A phenylalanine lies on a strand of the bacterial YaeQ family protein, offering a binder an aromatic surface among charged and polar neighbours. This protein is our target, and the binder is a nanobody.

Target sequence: MALKPTIYKVELQLSDTDRHCYETCHMTLAQHPSETLQRMMVRLMVFGINYHQDLSFTRGLSSTDEPELWQVGPDGQIEHWIELGQASPDRLRKAVSRAPKISLYAYGREVDTWWEKQGQAISGLPKVTVWRFEDREVEPLEMFVSRSMQLSLTISDGELYLSDSNNHLSLKAVQLHFEK

Starting nanobody: QVQLQESGGGLVQAGGSLRLSCTTSGFTSRHDTVSWFRQAPGEEREFVGAIRWSNGITDYADSVEGRFTISRDNAKNTFYLQMNSLKTEDTAVYYCARNSGIILGRYYDEDDYVWGQGTQVTVSS

Backbone model:
Amino acid sequence: MALKPTIYKVELQLSDTDRHCYETCHMTLAQHPSETLQRMMVRLMVFGINYHQDLSFTRGLSSTDEPELWQVGPDGQIEHWIELGQASPDRLRKAVSRAPKISLYAYGREVDTWWEKQGQAISGLPKVTVWRFEDREVEPLEMFVSRSMQLSLTISDGELYLSDSNNHLSLKAVQLHFEK
Amino acid sequence: QVQLQESGGGLVQAGGSLRLSCTTSGFTSRHDTVSWFRQAPGEEREFVGAIRWSNGITDYADSVEGRFTISRDNAKNTFYLQMNSLKTEDTAVYYCARNSGIILGRYYDEDDYVWGQGTQVTVSS
Repeated sequence: MALKPTIYKVELQLSDTDRHCYETCHMTLAQHPSETLQRMMVRLMVFGINYHQDLSFTRGLSSTDEPELWQVGPDGQIEHWIELGQASPDRLRKAVSRAPKISLYAYGREVDTWWEKQGQAISGLPKVTVWRFEDREVEPLEMFVSRSMQLSLTISDGELYLSDSNNHLSLKAVQLHFEK
Repeated sequence: QVQLQESGGGLVQAGGSLRLSCTTSGFTSRHDTVSWFRQAPGEEREFVGAIRWSNGITDYADSVEGRFTISRDNAKNTFYLQMNSLKTEDTAVYYCARNSGIILGRYYDEDDYVWGQGTQVTVSS
């Protein structure tokens, strides 16, 4: 009766020229039964943007107490808390108490409405940086999806360039301005 | 070259406790994980829980969360599965396993793991 997550294997060749970070990452992505392919691929893009050797995916949609990704140091302390979607001010306030750095990546058709309503409250929180993707740029990400993906991600001047043997596209995480 | 050795299995009454040990070393990635699985006769192998060696983050199957705890002793290269409030349904061969994954996942393919030989846990009523 219970649906199992779908398992994807990913080899990600990361060339982040903005941070001078060059890695080949081998990973398994678990797609929760309620998660769209678009969301899963956004999680992967956010992983690349924020790559660090201690960065990992969490229980994600299976937990109310965890972000989507976090960077947790050897002492067990959370160093970076990364949220996806249109998080509430209350959820982010709780994250502020748990980590010294919080990033939120919003995406989808409702981002502008959400930011108009919640942006003032979120911008009043310490430690929080907010980004958005354009819906039309993330919607095509699912064309890369297969059970075994071999992807190249280049990041330059904030632009993400994603390719495999058959496809390529670009997208950008744009920082939202809290004061305006 | 990665080797795992389980110990600590045995017979215990329902409601009791038991601690399993897994000795393993040679971690080369911060994402290396030690996982516990179990298999009852005639059933598929079931995820029990996992710990990331580098930072101690854990994950547990719903059926054991709150009753089982995974921990590490850095001095002994040993990982523990502390099993409390045991039920007859917990009867199985318990395996420790290693994987180098970026997520602390429940649904890796068995071929992605290096497996120990297993230790029998029997919970009597």

Residues are numbered sequentially along each chain, not by an antibody scheme. All structures and binding effects here are computed, not measured.

The phenylalanine is target F57, and the binder's CDR3 loop meets it with I102 and I103. CDR1 lies against target Q53 and D54, and CDR2 against target W70 and V72. This design is the current lead as we begin.

## Variant 1: two CDR3 positions

Binder I103 rests against target T28 and F57, while binder R106 sits near the similarly charged target R59. What does I103M+R106D do?

Prediction: The variant is a poorer predicted binder, and the model cannot place it reliably. Turning a like charge into an opposite one looks helpful, but the pair does not pay, and we cannot tell which change is responsible.

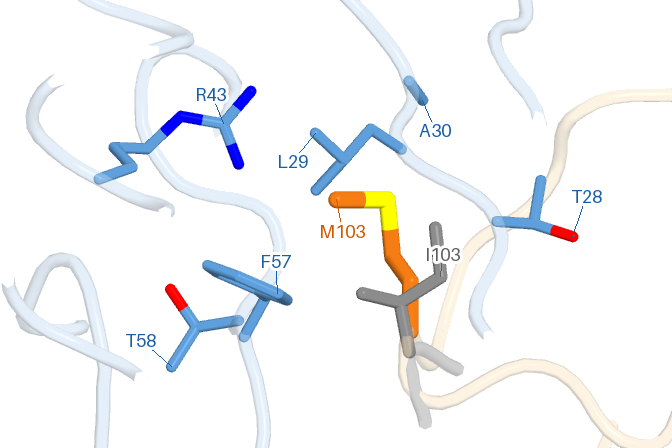
I103M beside target T28, R43 and F57, with the old side chain gray, the new one orange and target residues blue. Each close-up shows one of several predicted models, with close polar atoms joined by dashes; the text goes by what most predictions agree on, which may be fewer bonds.

## Variant 2: a glutamate and a glycine

Binder R30 hydrogen-bonds to target Q53 and forms a salt bridge with target D54; binder S100 grazes target H26. How does R30E+S100G fare?

Prediction: By the model, it is far less likely to bind, and no dependable complex emerges. The glutamate may repel target D54, and the glycine may loosen CDR3.

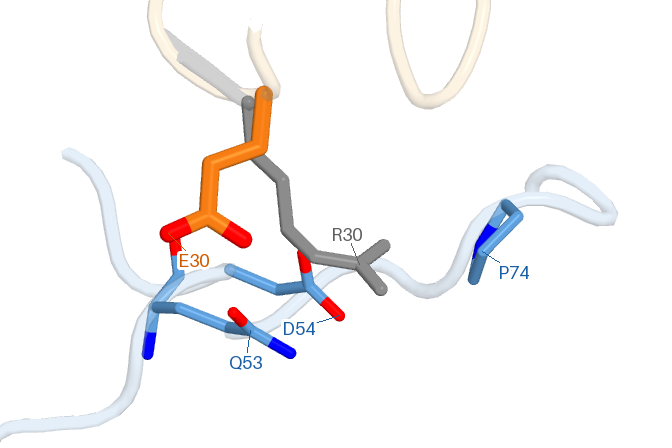
R30E with target Q53, D54 and P74.

## Variant 3: position 105

Binder G105 has no lasting contact with the target. What follows from G105R alone?

Prediction: We get a far poorer predicted binder, with no trustworthy placement to explain why. Perhaps this version of the loop cannot accommodate a second arginine beside binder R106.

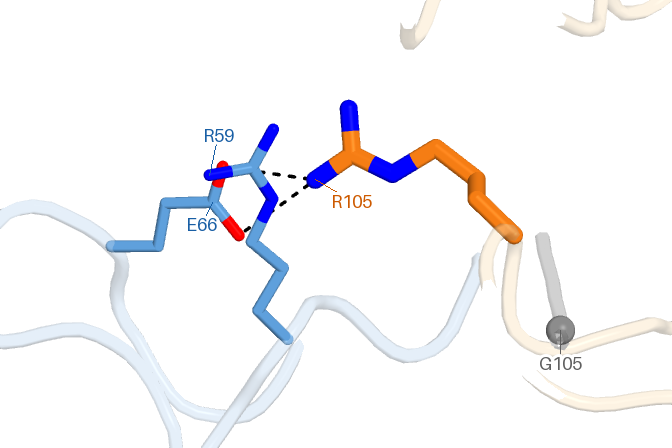
G105R with target R59 and E66.

## Variant 4: CDR2 and position 106

Binder R52 hydrogen-bonds to target S56, and binder N55 to the backbone of target V72. Binder D59 and R106 both lie by target R59. What would you expect of R52Y+N55L+D59Q+R106D?

Prediction: Binding becomes far less likely, by the model, and the arrangement is uncertain. Leucine's side chain cannot make asparagine's hydrogen bond, which is one possible cost among four changes.

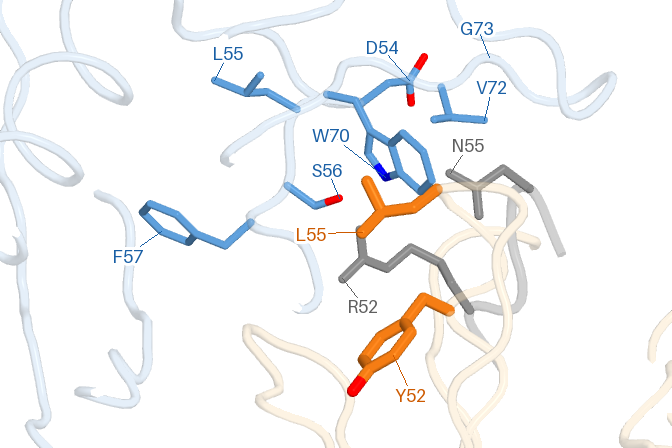
N55L and R52Y with target S56, W70 and V72.

## Variant 5: CDR2 and CDR3 together

Binder N55 touches target V72 and P74, binder I102 nestles among target M27, F47, S56 and F57, and binder Y107 covers target P5 and I7. Binder Y108 has no regular partner. Where does N55R+I102L+Y107K+Y108I take us?

Prediction: This is a far poorer predicted binder, without a settled position on the target. Disturbing three packing sites at once probably costs too much fit.

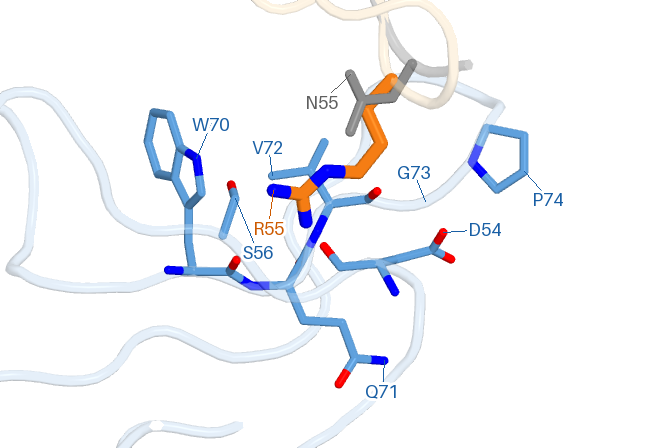
N55R with target W70, V72 and P74.

## Variant 6: neighbours in CDR1

Binder R30 engages target Q53 and D54, and binder H31 hydrogen-bonds to the backbone of that same Q53. What if R30S+H31R shifts the arginine along by one?

Prediction: The model rates it less likely to bind and offers no reliable structure. An arginine at 31 may be badly placed to replace the salt bridge to target D54. The starting design remains the current lead.

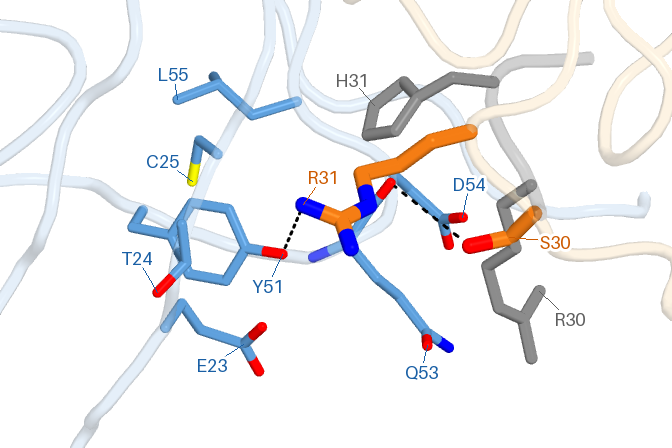
H31R and R30S with target Y51, Q53 and D54.

## Variant 7: positions 30 and 54

Binder R30 pairs with target D54 and touches target Q53, while binder S54 only brushes target P74. What if R30S+S54R moves the arginine into CDR2?

Prediction: The variant is a better predicted binder and becomes the current lead. Binder R54 takes over the salt bridge to target D54 and leans on target P74, while binder S30 hydrogen-bonds to the backbone of target Q53. CDR2 seems the better place from which to reach this aspartate.

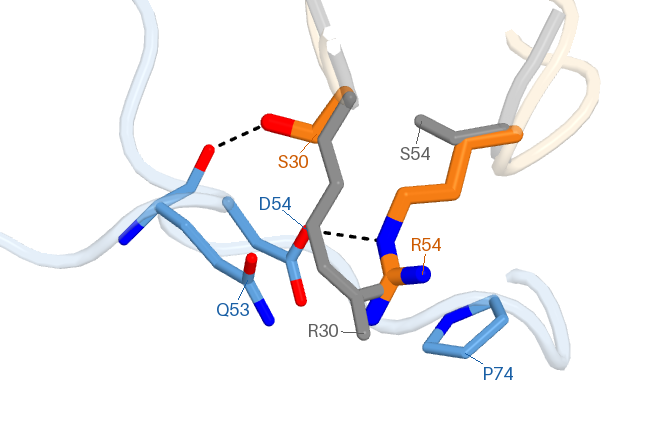
R30S and S54R with target Q53, D54 and P74.

## Variant 8: four CDR3 positions

In the current lead, binder G101, L104, G105 and R106 all lack a consistent target partner. What comes of G101I+L104E+G105R+R106G?

Prediction: It is more likely to bind, by the model, and all four changes carry forward. Binder I101 meets target H26. Binder E104 fits against target L29, A30 and F57, hydrogen-bonds to the backbone of that alanine and forms a salt bridge with target R43. Binder R105 lies along target T58 and pairs with target E66, despite target R59 nearby. Binder I102 gains a backbone hydrogen bond with target T28, while binder H31 loses its bond to the backbone of target L55.

G105R, costly alone, thus belongs to a favorable combination. Possibly the new acid before it and glycine after it supply charge balance and freedom to turn.

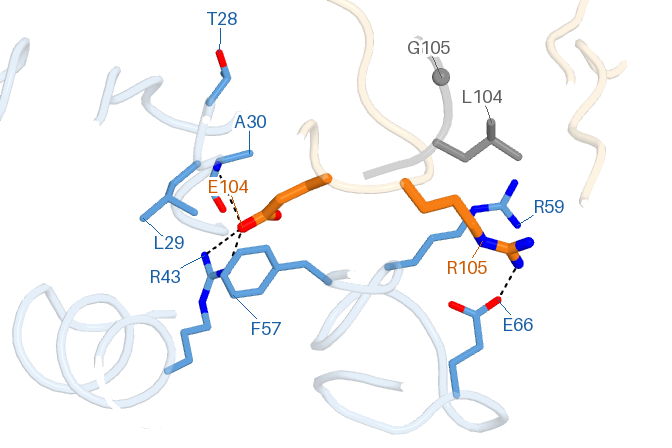
L104E and G105R with target A30, R43, F57, R59 and E66.

## Variant 9: serines and aspartates

Binder D59, E104 and R105 now form salt bridges with target R59, R43 and E66, respectively, and binder I101 touches target H26. How does D59S+I101D+E104D+R105S compare?

Prediction: It is a poorer predicted binder. Binder D104 keeps the glutamate's contacts and adds a backbone bond to target T28, and binder D101 still touches target H26. Neither serine retains a salt bridge, which plausibly explains the decline.

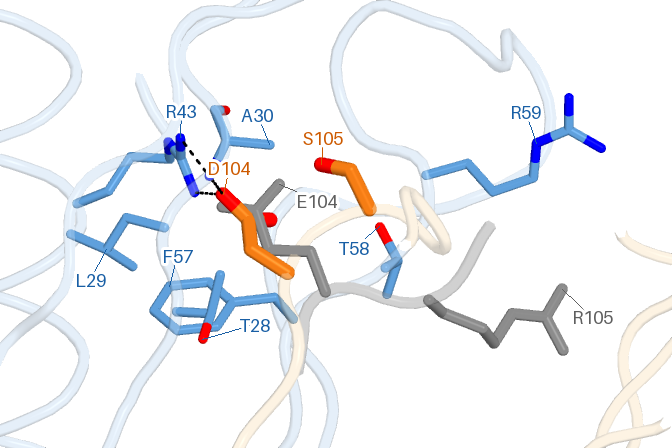
E104D and R105S with target T28, R43, F57 and R59.

## Variant 10: a threonine and a proline

Binder S30 and N55 hydrogen-bond to the target backbone at Q53 and V72, respectively. What is the effect of S30T+N55P?

Prediction: The model finds binding far less likely and settles on no clear complex. Proline is the stronger suspect, since it cannot donate a hydrogen bond and restricts the loop's backbone, but threonine may contribute.

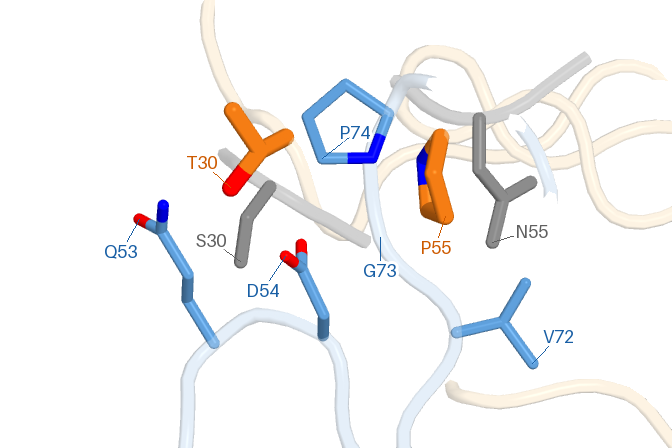
N55P and S30T with target Q53, V72 and P74.

## Variant 11: two changes in each of two loops

Binder R54 and R105 pair with target D54 and E66. Binder N55 bonds to target V72, and binder I103 now just skims target T28. What about R54L+N55D+I103F+R105A?

Prediction: A far poorer predicted binder results, with no credible placement. Removing both arginines probably leaves two target acids unpaired, and aspartate lacks asparagine's donor group.

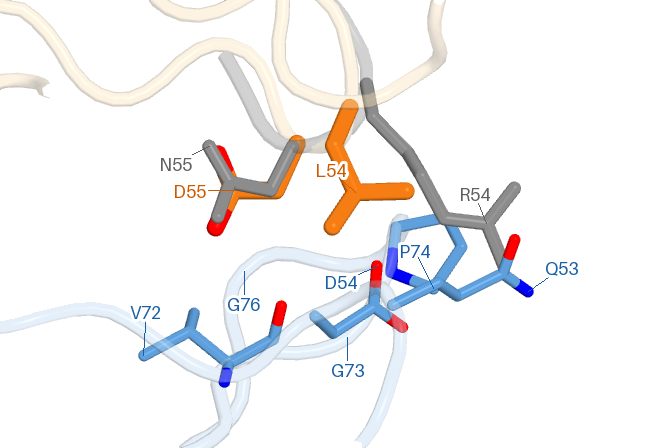
R54L and N55D with target D54, V72 and P74.

## Variant 12: leucines in CDR2

Binder R52 lightly touches target S56, while binder R54 contacts target Q53, D54 and P74. How does the site respond to R52L+R54L?

Prediction: This variant is far less likely to bind, by the model, and its contacts cannot be read with confidence. Leucine offers nothing to the charge of target D54, a likely cost, although neither change is isolated.

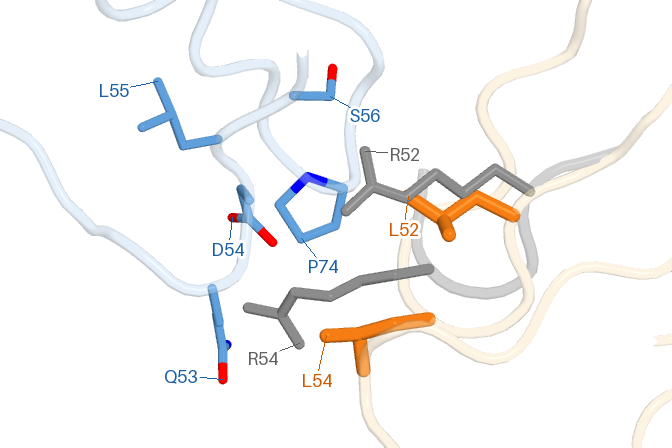
R54L and R52L with target D54, S56 and P74.

## Variant 13: four charged positions

Binder D59, E104, R105 and D109 pair with target R59, R43, E66 and K9, in that order. What does D59W+E104Y+R105E+D109M bring?

Prediction: It makes a far poorer predicted binder. Binder Y104 lies against target A30, T58 and R59, bonding to that arginine's backbone. Binder E105 touches target R59, binder M109 touches target I7, and binder W59 finds no stable partner. The new packing apparently cannot make up for the lost salt bridges.

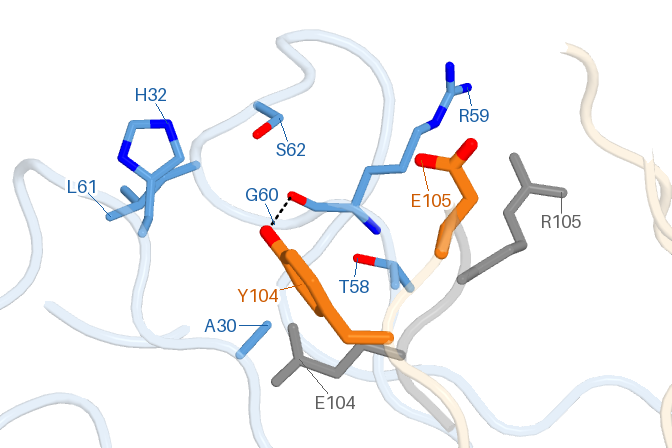
E104Y and R105E with target A30, T58 and R59.

## Variant 14: serine and arginine exchanged

Binder S30 bonds to the backbone of target Q53, and binder R54 spans target Q53, D54 and P74. With CDR3 now remodelled, what does S30R+R54S do?

Prediction: By the model, binding is far less likely. Binder R30 regains its salt bridge to target D54 but makes no hydrogen bond to target Q53, and binder S54 scarcely reaches target P74. Both arrangements have the bridge, so its geometry and the surrounding contacts probably make the difference.

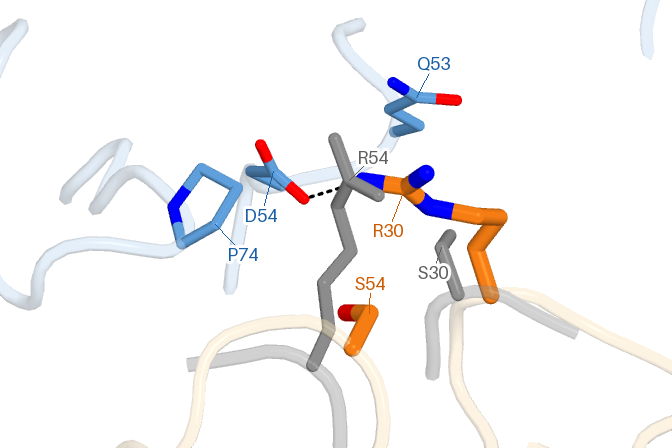
R54S and S30R with target Q53, D54 and P74.

## Variant 15: position 99

Binder N99, near the start of CDR3, makes no sustained contact with the target. What do you expect from N99S?

Prediction: The variant is a far better predicted binder and becomes the current lead. Binder S99 has no regular target partner either, yet binder I101 now reaches target M27, binder I102 reaches target C25, and binder R105 makes a backbone-to-backbone hydrogen bond with target F57. The smaller side chain may let the loop settle more closely against the strands.

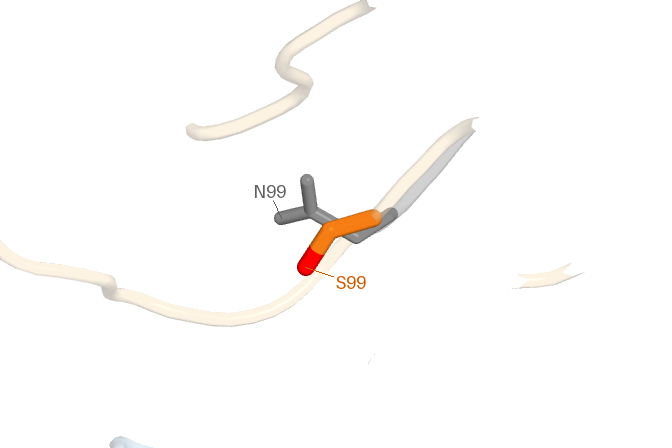
N99S, with no target residue near enough to be drawn.

## Variant 16: all three loops

Binder S30 and H31 touch target Q53, and the histidine hydrogen-bonds to target Y51. Binder N55 bonds to target V72, and binder I101 rests on target H26 and M27. How does S30Q+H31K+N55V+I101H turn out?

Prediction: The model judges it far less likely to bind. Binder K31 gains a salt bridge with target E23, and binder V55 touches target V72 and G73, but the hydrogen bonds from binder positions 30, 31 and 55 disappear. Binder H101 contacts only target H26, and the contacts gained with N99S are gone. These losses seem to outweigh the new bridge.

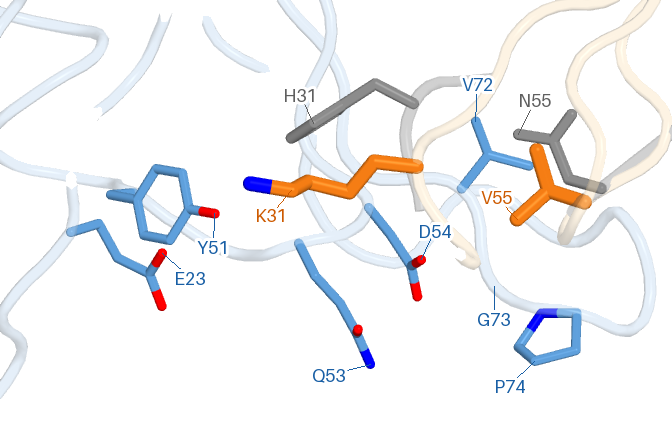
N55V and H31K with target E23, Y51, V72 and G73.

## What this target wants

The best design is variant 15, carrying R30S+S54R+N99S+G101I+L104E+G105R+R106G. It is a far better predicted binder than the start, with a confidently modelled interface.

Final nanobody: QVQLQESGGGLVQAGGSLRLSCTTSGFTSSHDTVSWFRQAPGEEREFVGAIRWRNGITDYADSVEGRFTISRDNAKNTFYLQMNSLKTEDTAVYYCARSSIIIERGYYDEDDYVWGQGTQVTVSS

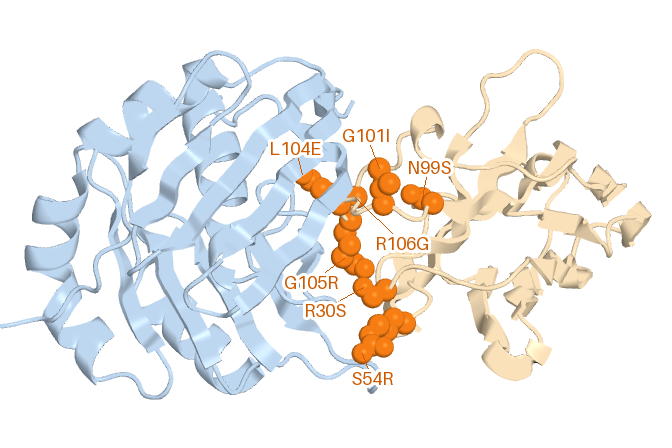
The final complex, with the target pale blue, the binder pale orange and side chains that differ from the start as orange spheres.

The predictions favor a CDR3 that combines hydrophobic packing with backbone hydrogen bonds. Binder I102 sits among target C25, M27, F47 and F57 and bonds to the backbone of target H26 and T28. Binder I101 packs alongside, and binder Y107 covers target P5, I7 and A30. A small serine at binder 99, the only improvement traced to a single change, appears to support this arrangement indirectly.

Around that core, they favor complementary charges: acids at binder 59 and 104 for target R59 and R43, acids at binder 109 and 112 for target K9, and arginines at binder 54 and 105 for target D54 and E66. Polar residues at binder 30, 31, 52 and 55 supply hydrogen bonds, and the hydrophobic binder I57 rests on target W70 and V72.

They argue against trading these salt bridges for bulk, returning the arginine from binder 54 to 30, or adding R105 without its accompanying loop changes. Every variant that replaces binder N55 is also a far poorer predicted binder, though always with other changes present, so keeping that asparagine is the cautious choice.